# A minibinder against the acetolactate synthase small subunit

The starting design was an 84-residue minibinder that laid its β-strands across two helices of the acetolactate synthase small subunit from Proteocatella. All structures and outcomes here were computed, and none was backed by experiment.

Target sequence: MKKYVLVMIVYDHPGVLARISSLFCRKGFNINSITTSTTTEDDISRMTFSVIADQDSVESLIKQTEKLEEVRKTFVLEDDSSLFRELLLLKVKIRDAQVTNVKEIAEVFGARILDLNVDSMILELTGKESKIDAFLNVMKGYEVIESCRTGVTGMERGSLTSSTDVKETL

Starting binder: GVEEVFEKIKSFKPDGIVVWDDDEPIGVLFKGPTKEEAEEMKKFIEEVLKNDPDYPDYKVTQRTIKILNEEGKEINAVVYNLKQ

Computed backbone of the complex, before any changes:
């Protein structure tokens, strides 16, 4: 069992996410996160899935998703050749005496303070999962009012589109 | 490479929290060390860097900040940054 980051390029028709979700459910995949957004092409969306599975299951899933009419392309982002990012918004309860302490933590991790009230603070942090997790570990001593964390998004490094070997024209 | 250096640090002190600059580890944070533990950690990191062919000129800088532990008590945290 390993974490895989899968990307699907899909025609954004009604029901496409439901069809994909049904396939994951039938295959018993443990979904860690789903991130979806529009692309620069009209009616085309990029969906990024983080799943915990074995390699054979992922290879089977890729083949099955590519049989769906709405799925243009499915591929894996490899750890050593890809960039991964998440965004965290963290609201913590603080007192005036603690503001400097949290500011120092923010400086250490490169977090931004987006909101400061008399008794609370909202911090923003972007980065890969391990950076976010490390920050949250340091912040464990603070009372979390609300935490909002996106799923992973990612992209292969380099000047070429996606690393699949499949010809995509026509 | 840098990943090997940080793997050695984690093996020595598994409760260290890696500090990242986007995709690269740049340091380690250690919660509530004694004076002796902080010195031992610094010496260990310096030895790892000295013996790594990719990092012979890097220096360890040390910064102490205040954090709350999981019980809500204020403690020191020592941050070691690996910079040239």
């Amino acid at each position: 069992m390993k974490k895989y980051v899968l990307v699907m390029i899909v025609y954004d028709h009604p029901g496409v996410l439901a069809r994909i979700s049904s396939l994951f459910c039938r295959k018993g995949f443990n979904i860690n996160s789903i991130t979806t957004s529009t692309t620069t092409e009209d009616d085309i969306s990029r969906m990024t899935f983080s799943v915990i599975a074995d390699q054979d299951s992922v290879e089977s899933l890729i083949k099955q998703t590519e049989k769906l009419e709405e799925v243009r392309k499915t591929f894996v982002l490899e750890d050593d050749s890809s960039l991964f990012r998440e965004l965290l918004l963290l609201k913590v309860k603080i007192r005036d005496a603690q503001v400097t302490n949290v500011k120092e933590i923010a400086e250490v991790f490169g977090a931004r303070i987006l909101d400061l009230n008399v008794d609370s603070m909202i911090l923003e942090l972007t980065g890969k999962e391990s950076k976010i997790d490390a920050f949250l570990n340091v912040m464990k001593g603070y009372e979390v009012i609300e935490s909002c964390r996106t799923g992973v998004t990612g992209m292969e490094r380099g000047s070429l589109t996606s690393s699949t070997d499949v010809k995509e024209t026509l | 490479g840098v990943e090997e250096v940080f793997e050695k640090i984690k093996s020595f002190k598994p409760d260290g929290i890696v500090v990242w600059d986007d995709d690269e580890p740049i340091g380690v944070l250690f919660k509530g060390p004694t004076k002796e533990e902080a010195e031992e950690m610094k010496k260990f990191i310096e030895e790892v860097l000295k013996n790594d062919p990719d990092y012979p000129d890097y220096k360890v800088t040390q910064r102490t900040i205040k954090i709350l532990n999981e019980e809500g008590k204020e403690i020191n945290a020592v941050v070691y940054n690996l910079k040239q």

The binder's Val19, Ile65, Ile67 and Val79 covered the target helix bearing Ile105 and Val108. Its Ile17, Trp20 and Leu29 lay along the helix running from Ser130 to Val138, and its Leu68 reached the loop beyond. Around these contacts, the binder's Asp22, Asp23 and Arg63 formed salt bridges. Each variant was built on the running best and compared with it.

## Asn81→Arg

Asn81, on the binder's fourth strand, had no steady contact with the target. The variant ranked higher and became the running best, so Arg81 was carried forward. The arginine found no lasting partner either, leaving the predicted gain unexplained by direct contacts.

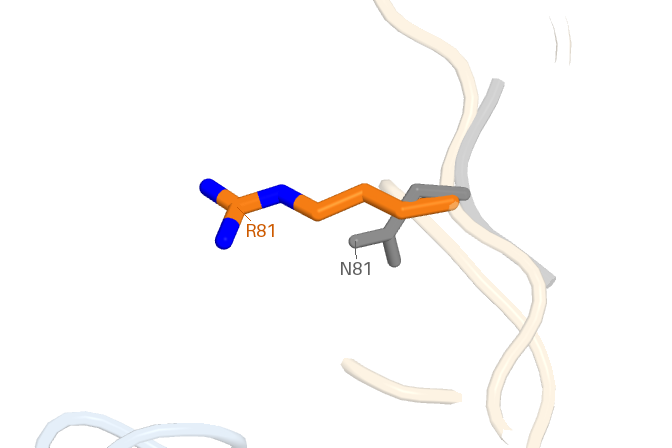
Asn81→Arg, with no target residue near enough to draw; close-ups show old side chains in gray, new ones in orange and target residues in blue. Here and below, any dashes link polar atoms that lie close in one sampled model; the text follows the consensus of the predictions, so the two can differ.

## Asp22→Trp

Asp22, on the first strand, formed a salt bridge with the target's Lys131. The replacement was predicted to destabilize the complex and was dropped. Tryptophan made no steady contact, so losing the charge pair was the likely cost. The strand's contacts also rearranged: the binder's Ile17 left the target, while its Val18 and Trp20 gained packing.

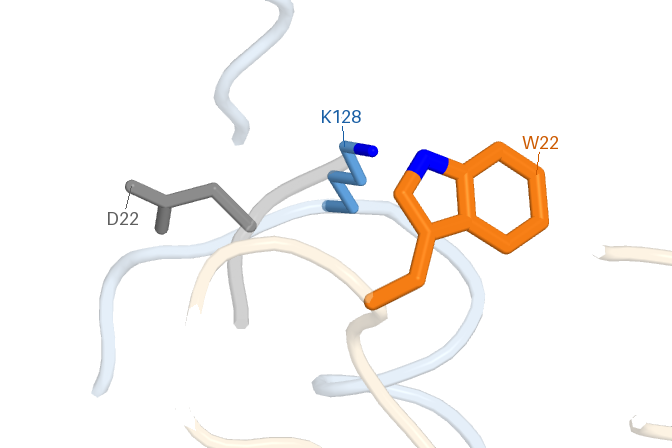
Asp22→Trp beside the target's Lys128, with the old binder overlaid on the new pose.

## Leu29→His

Leu29, on the second strand, rested against the target's Val138. Predicted binding was reduced, and leucine stayed. Histidine held no contact, probably because its polar ring was a poor partner for valine. The first strand rearranged much as it had with Trp22.

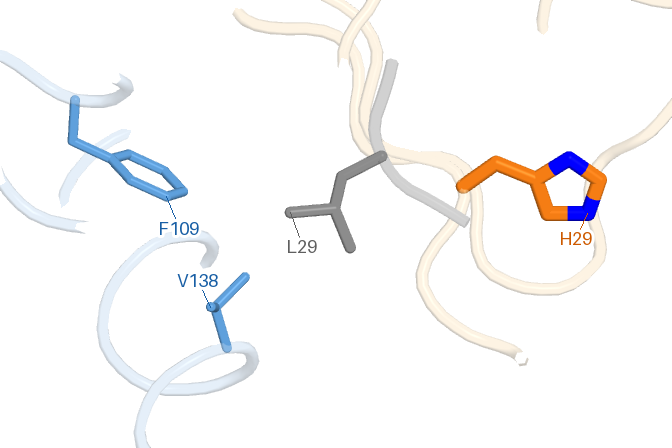
Leu29→His with the target's Phe109 and Val138.

## Ile67→Arg + Leu68→Phe

On the third strand, Ile67 touched the target's Ile105, and Leu68 lay against its Gly141 and Tyr142. The pair ranked far lower and was discarded. No reliable binding arrangement emerged. Putting a charge against Ile105 was a plausible cause, although the bulkier phenylalanine may have contributed.

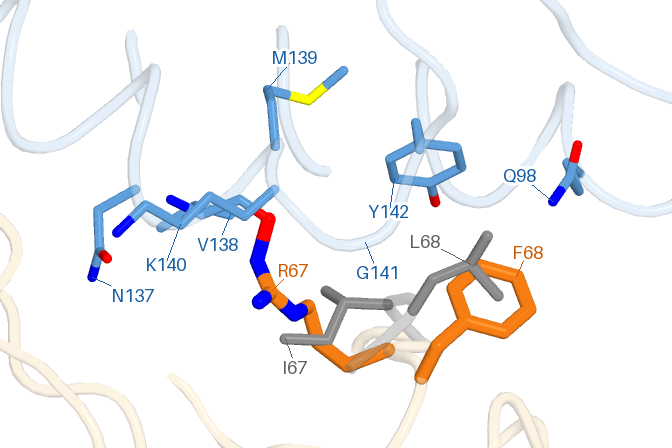
Ile67→Arg + Leu68→Phe, shown with target residues including Gln98, Val138, Gly141 and Tyr142.

## Asp22→Met

This variant returned to the aspartate paired with the target's Lys131. The predicted loss was large, so Asp22 remained. Methionine found no steady partner, and the first strand rearranged again. Both uncharged replacements pointed to the value of the salt bridge, though the contacts did not explain why methionine fared worse than tryptophan.

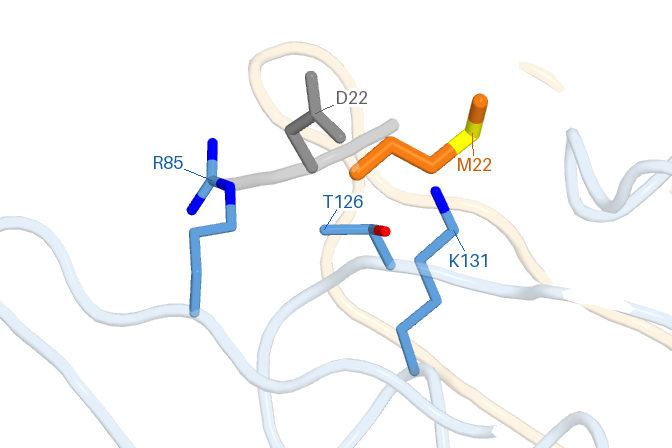
Asp22→Met near the target's Arg85, Thr126 and Lys131.

## Val19→Met + Asp23→Tyr

Val19, on the first strand, packed against the target's Val108 and Phe109. Asp23, in a loop, paired with the target's Arg85 and Arg157 and made a backbone hydrogen bond to its Lys128. The variant was predicted to bind more weakly and was set aside.

Met19 kept only Phe109, and Tyr23 had no steady contact. The binder's Asp21 picked up Arg85, but its Trp20 lost Ser130. Either the thinner packing or the missing charge could have been responsible.

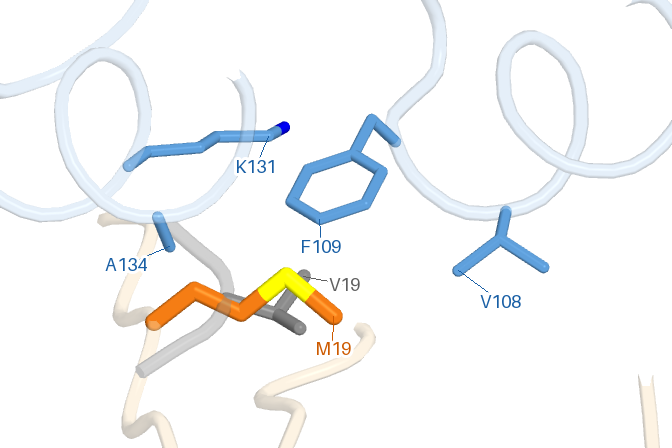
Val19→Met with the target's Val108, Phe109, Lys131 and Ala134, the old binder overlaid on the new pose.

## Asp23→Asn + Arg63→Glu

Asp23 bridged the target's two arginines, while Arg63, on the third strand, paired with the target's Glu104 and Glu107. This combination ranked lower and was not kept. Asn23 managed only a hydrogen bond to Arg85, and Glu63 lost both partners. Each replacement removed a complementary charge, and Glu63 may also have been repelled by the glutamates, but their effects could not be separated.

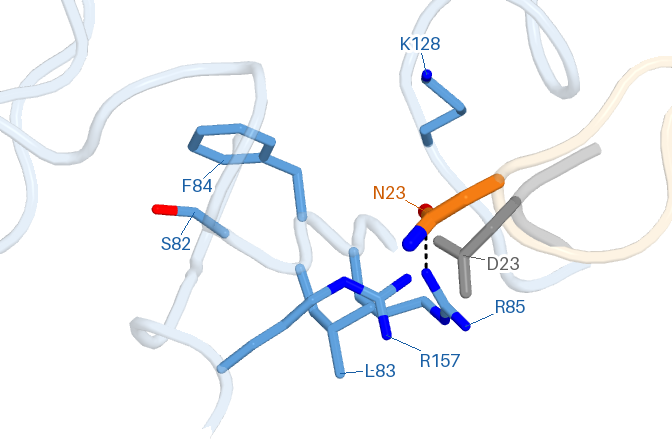
Asp23→Asn among target residues including Arg85, Lys128 and Arg157.

## Phe6→Trp

Phe6 sat in the binder's first helix with no steady target contact. Predicted binding was essentially unchanged, and phenylalanine was retained. Tryptophan did not engage the target either, so the larger ring apparently had nothing to add.

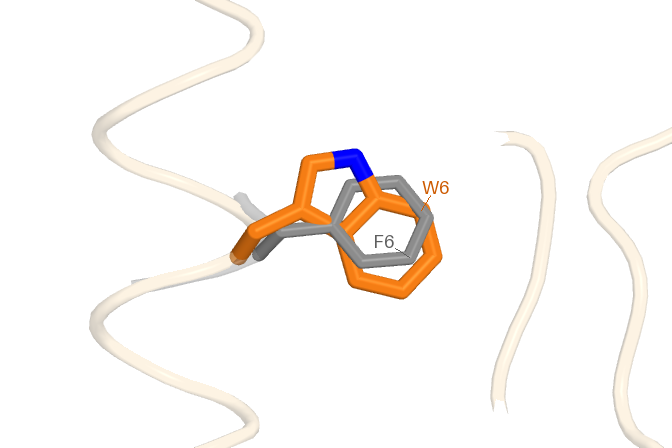
Phe6→Trp, with no target residue close enough to appear.

## Val19→Leu + Leu68→Met

Val19 touched the target's Val108 and Phe109, and Leu68 its Gly141 and Tyr142. The variant ranked about level with the running best, which stayed in place. Both new side chains kept the same partners, suggesting some tolerance for similar hydrophobic residues. New contacts from the binder's Asp22 to the target's Arg85, and from its Lys66 to the target's Asn101, brought no net predicted gain.

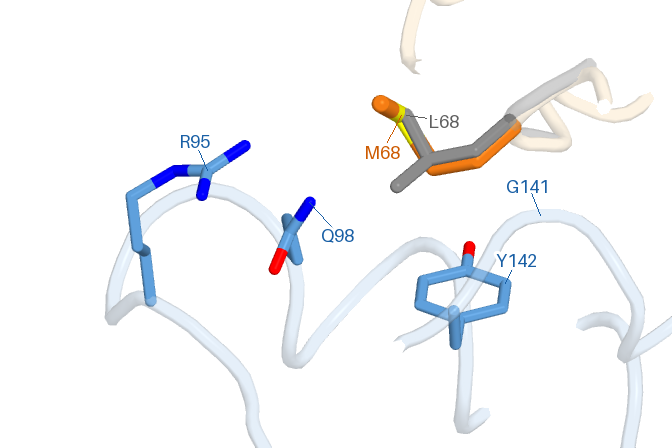
Leu68→Met with the target's Arg95, Gln98, Gly141 and Tyr142.

## Leu29→Pro + Lys66→Ile

Leu29 packed against the target's Val138, while Lys66, on the third strand, only grazed the target's Asn101, Glu104, Ile105 and Tyr142. Together the replacements were predicted to destabilize the complex, and neither was adopted.

Ile66 settled against Asn101, but Pro29 made no steady contact and the binder shifted. Its Pro25 reached the target's Phe109, while Ile17, Val19 and Trp20 each lost a partner. Proline lacks the backbone NH used in strand pairing and may have disturbed the sheet. Like histidine, it also gave up the Val138 contact.

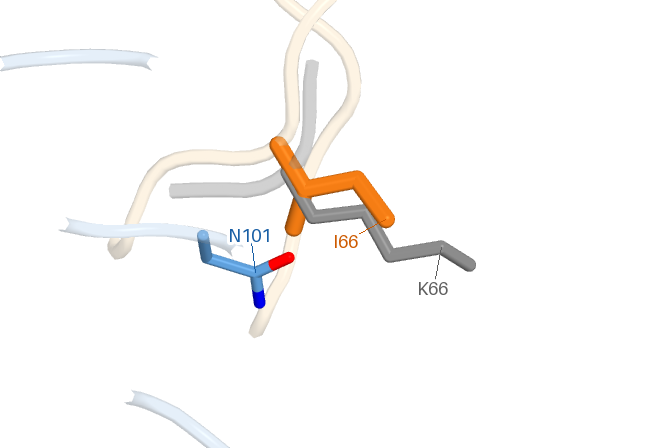
Lys66→Ile next to the target's Asn101.

## Leu68→Glu + Val79→Ile

Leu68 lay on the target's Gly141 and Tyr142, and Val79, on the fourth strand, met the target's Val108. The result was a predicted loss, leaving the running best as it was. Yet Glu68 kept both partners and added a salt bridge to Arg95 and a hydrogen bond to Gln98, while Ile79 still touched Val108. The contacts did not explain the outcome; partial burial of the charge or crowding by isoleucine were possibilities.

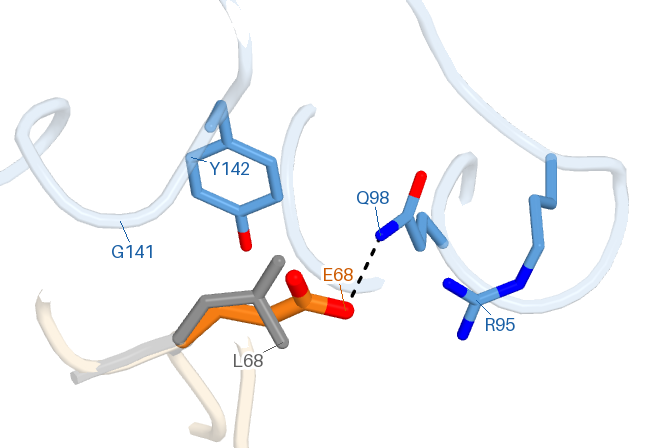
Leu68→Glu among the target's Arg95, Gln98, Gly141 and Tyr142.

## Trp20→Glu + Ile65→Arg

Trp20, on the first strand, packed against the target's Lys128, Ser130 and Lys131. Ile65, on the third, covered the target's Glu104 and Ile105. Predicted binding was sharply reduced, and both original residues stayed. The binder's position became uncertain. Although each new charge had an opposite charge nearby, removing two substantial nonpolar surfaces probably outweighed any attraction.

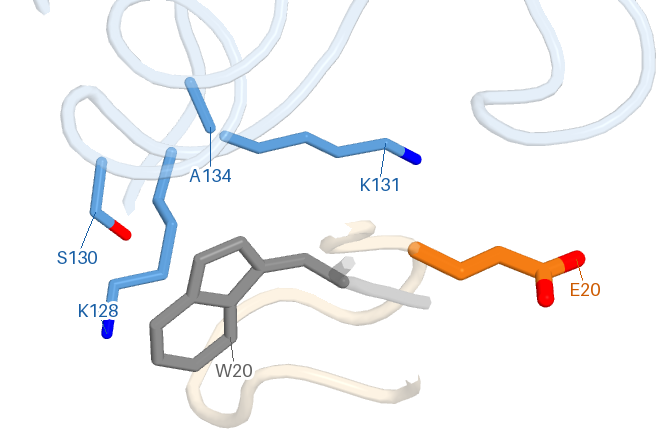
Trp20→Glu with the target's Lys128, Ser130, Lys131 and Ala134.

## Ile65→Lys + Leu68→Ile

Ile65 rested on the target's Glu104 and Ile105, and Leu68 on its Gly141 and Tyr142. This variant ranked far below the running best and was abandoned. Again the complex could not be modelled with confidence. Lys65 was the likelier cause, since the other replacement stayed hydrophobic and Arg65 had accompanied a similar result, but neither was tested alone.

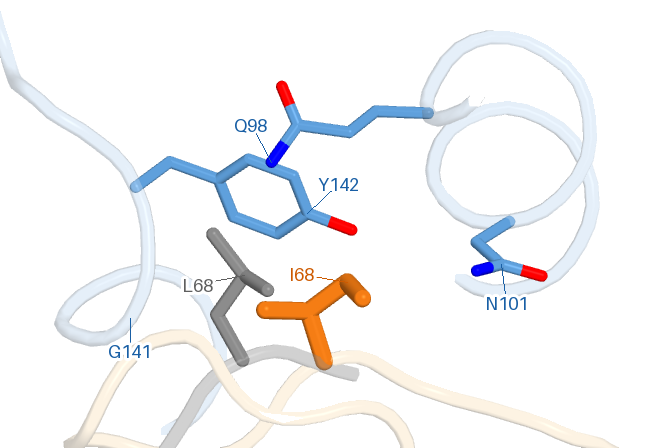
Leu68→Ile near the target's Gln98, Asn101, Gly141 and Tyr142.

## Val18→Ile + Pro25→Val

Val18, on the first strand, only brushed the target's Phe109 and Ala134. Pro25, on the second, had no steady contact. The variant was predicted to bind much more tightly and became the running best, carrying both replacements forward.

Ile18 packed against the target's Ala134 and Asn137 as the binder's Ile17 withdrew, and Trp20 gained Val108, Phe109 and Ala134. The longer side chain may have seated the strand better. Val25 made no steady contact, but could have helped by regularizing the sheet, so neither replacement could take sole credit. A similar rearrangement had appeared in lower-ranked variants and was not sufficient by itself.

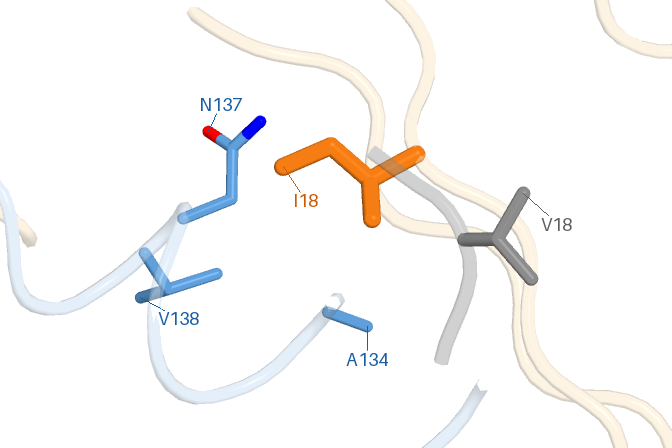
Val18→Ile with the target's Ala134, Asn137 and Val138, the old binder overlaid on the new pose.

## Ile18→Met

Ile18 now touched the target's Ala134 and Asn137. The replacement left predicted binding about the same, and isoleucine was kept. Methionine retained only Asn137, suggesting that a direct contact from this position to Ala134 was dispensable.

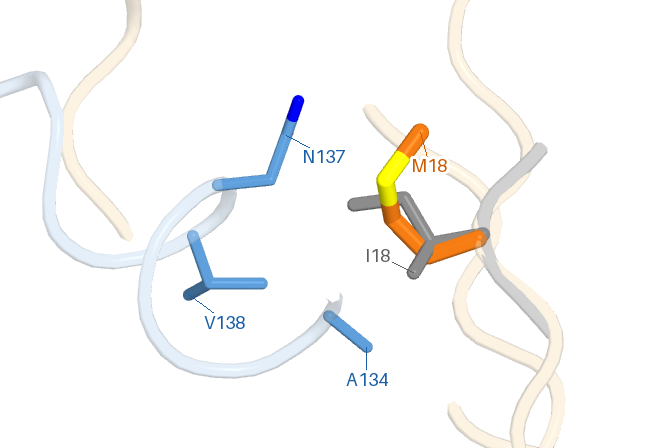
Ile18→Met beside the target's Ala134, Asn137 and Val138.

## The final design and what the target wants

The best design overall carried Val18→Ile + Pro25→Val + Asn81→Arg. It ranked far above the start, with a confidently predicted interface.

Final binder: GVEEVFEKIKSFKPDGIIVWDDDEVIGVLFKGPTKEEAEEMKKFIEEVLKNDPDYPDYKVTQRTIKILNEEGKEINAVVYRLKQ

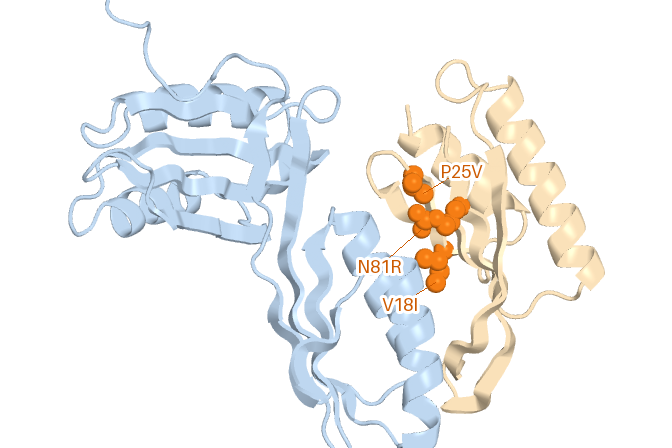
The final complex, with the target in pale blue, the binder in pale orange and side chains changed from the start as orange spheres.

The predictions favored a nonpolar center across both target helices. The binder's Trp20 spanned Val108, Phe109 and Ala134, while Ile65, Ile67 and Val79 together covered Ile105, Val108 and Val138. Isoleucine or methionine suited binder position 18, and leucine or methionine suited position 68, against the target's Gly141 and Tyr142. Leucine was preferred at position 29, though its steady contact was absent from the final model. Val25 and Arg81 belonged to the favored sequence without steadily touching the target.

At the rim, the predictions favored complementary charges: aspartate at binder positions 22 and 23 for the target's Lys131 and Arg85, and arginine at 63 for its Glu107. The binder's Asp21 also paired with Lys128, and its Lys31 and Glu74 hydrogen-bonded to Asn137 and Asn101.

The predictions argued against removing the charge at binder position 22 or putting histidine or proline at 29. They also disfavored charges at 20, 65, 67 and 68, although that evidence, like the evidence for 23 and 63, came only from paired replacements.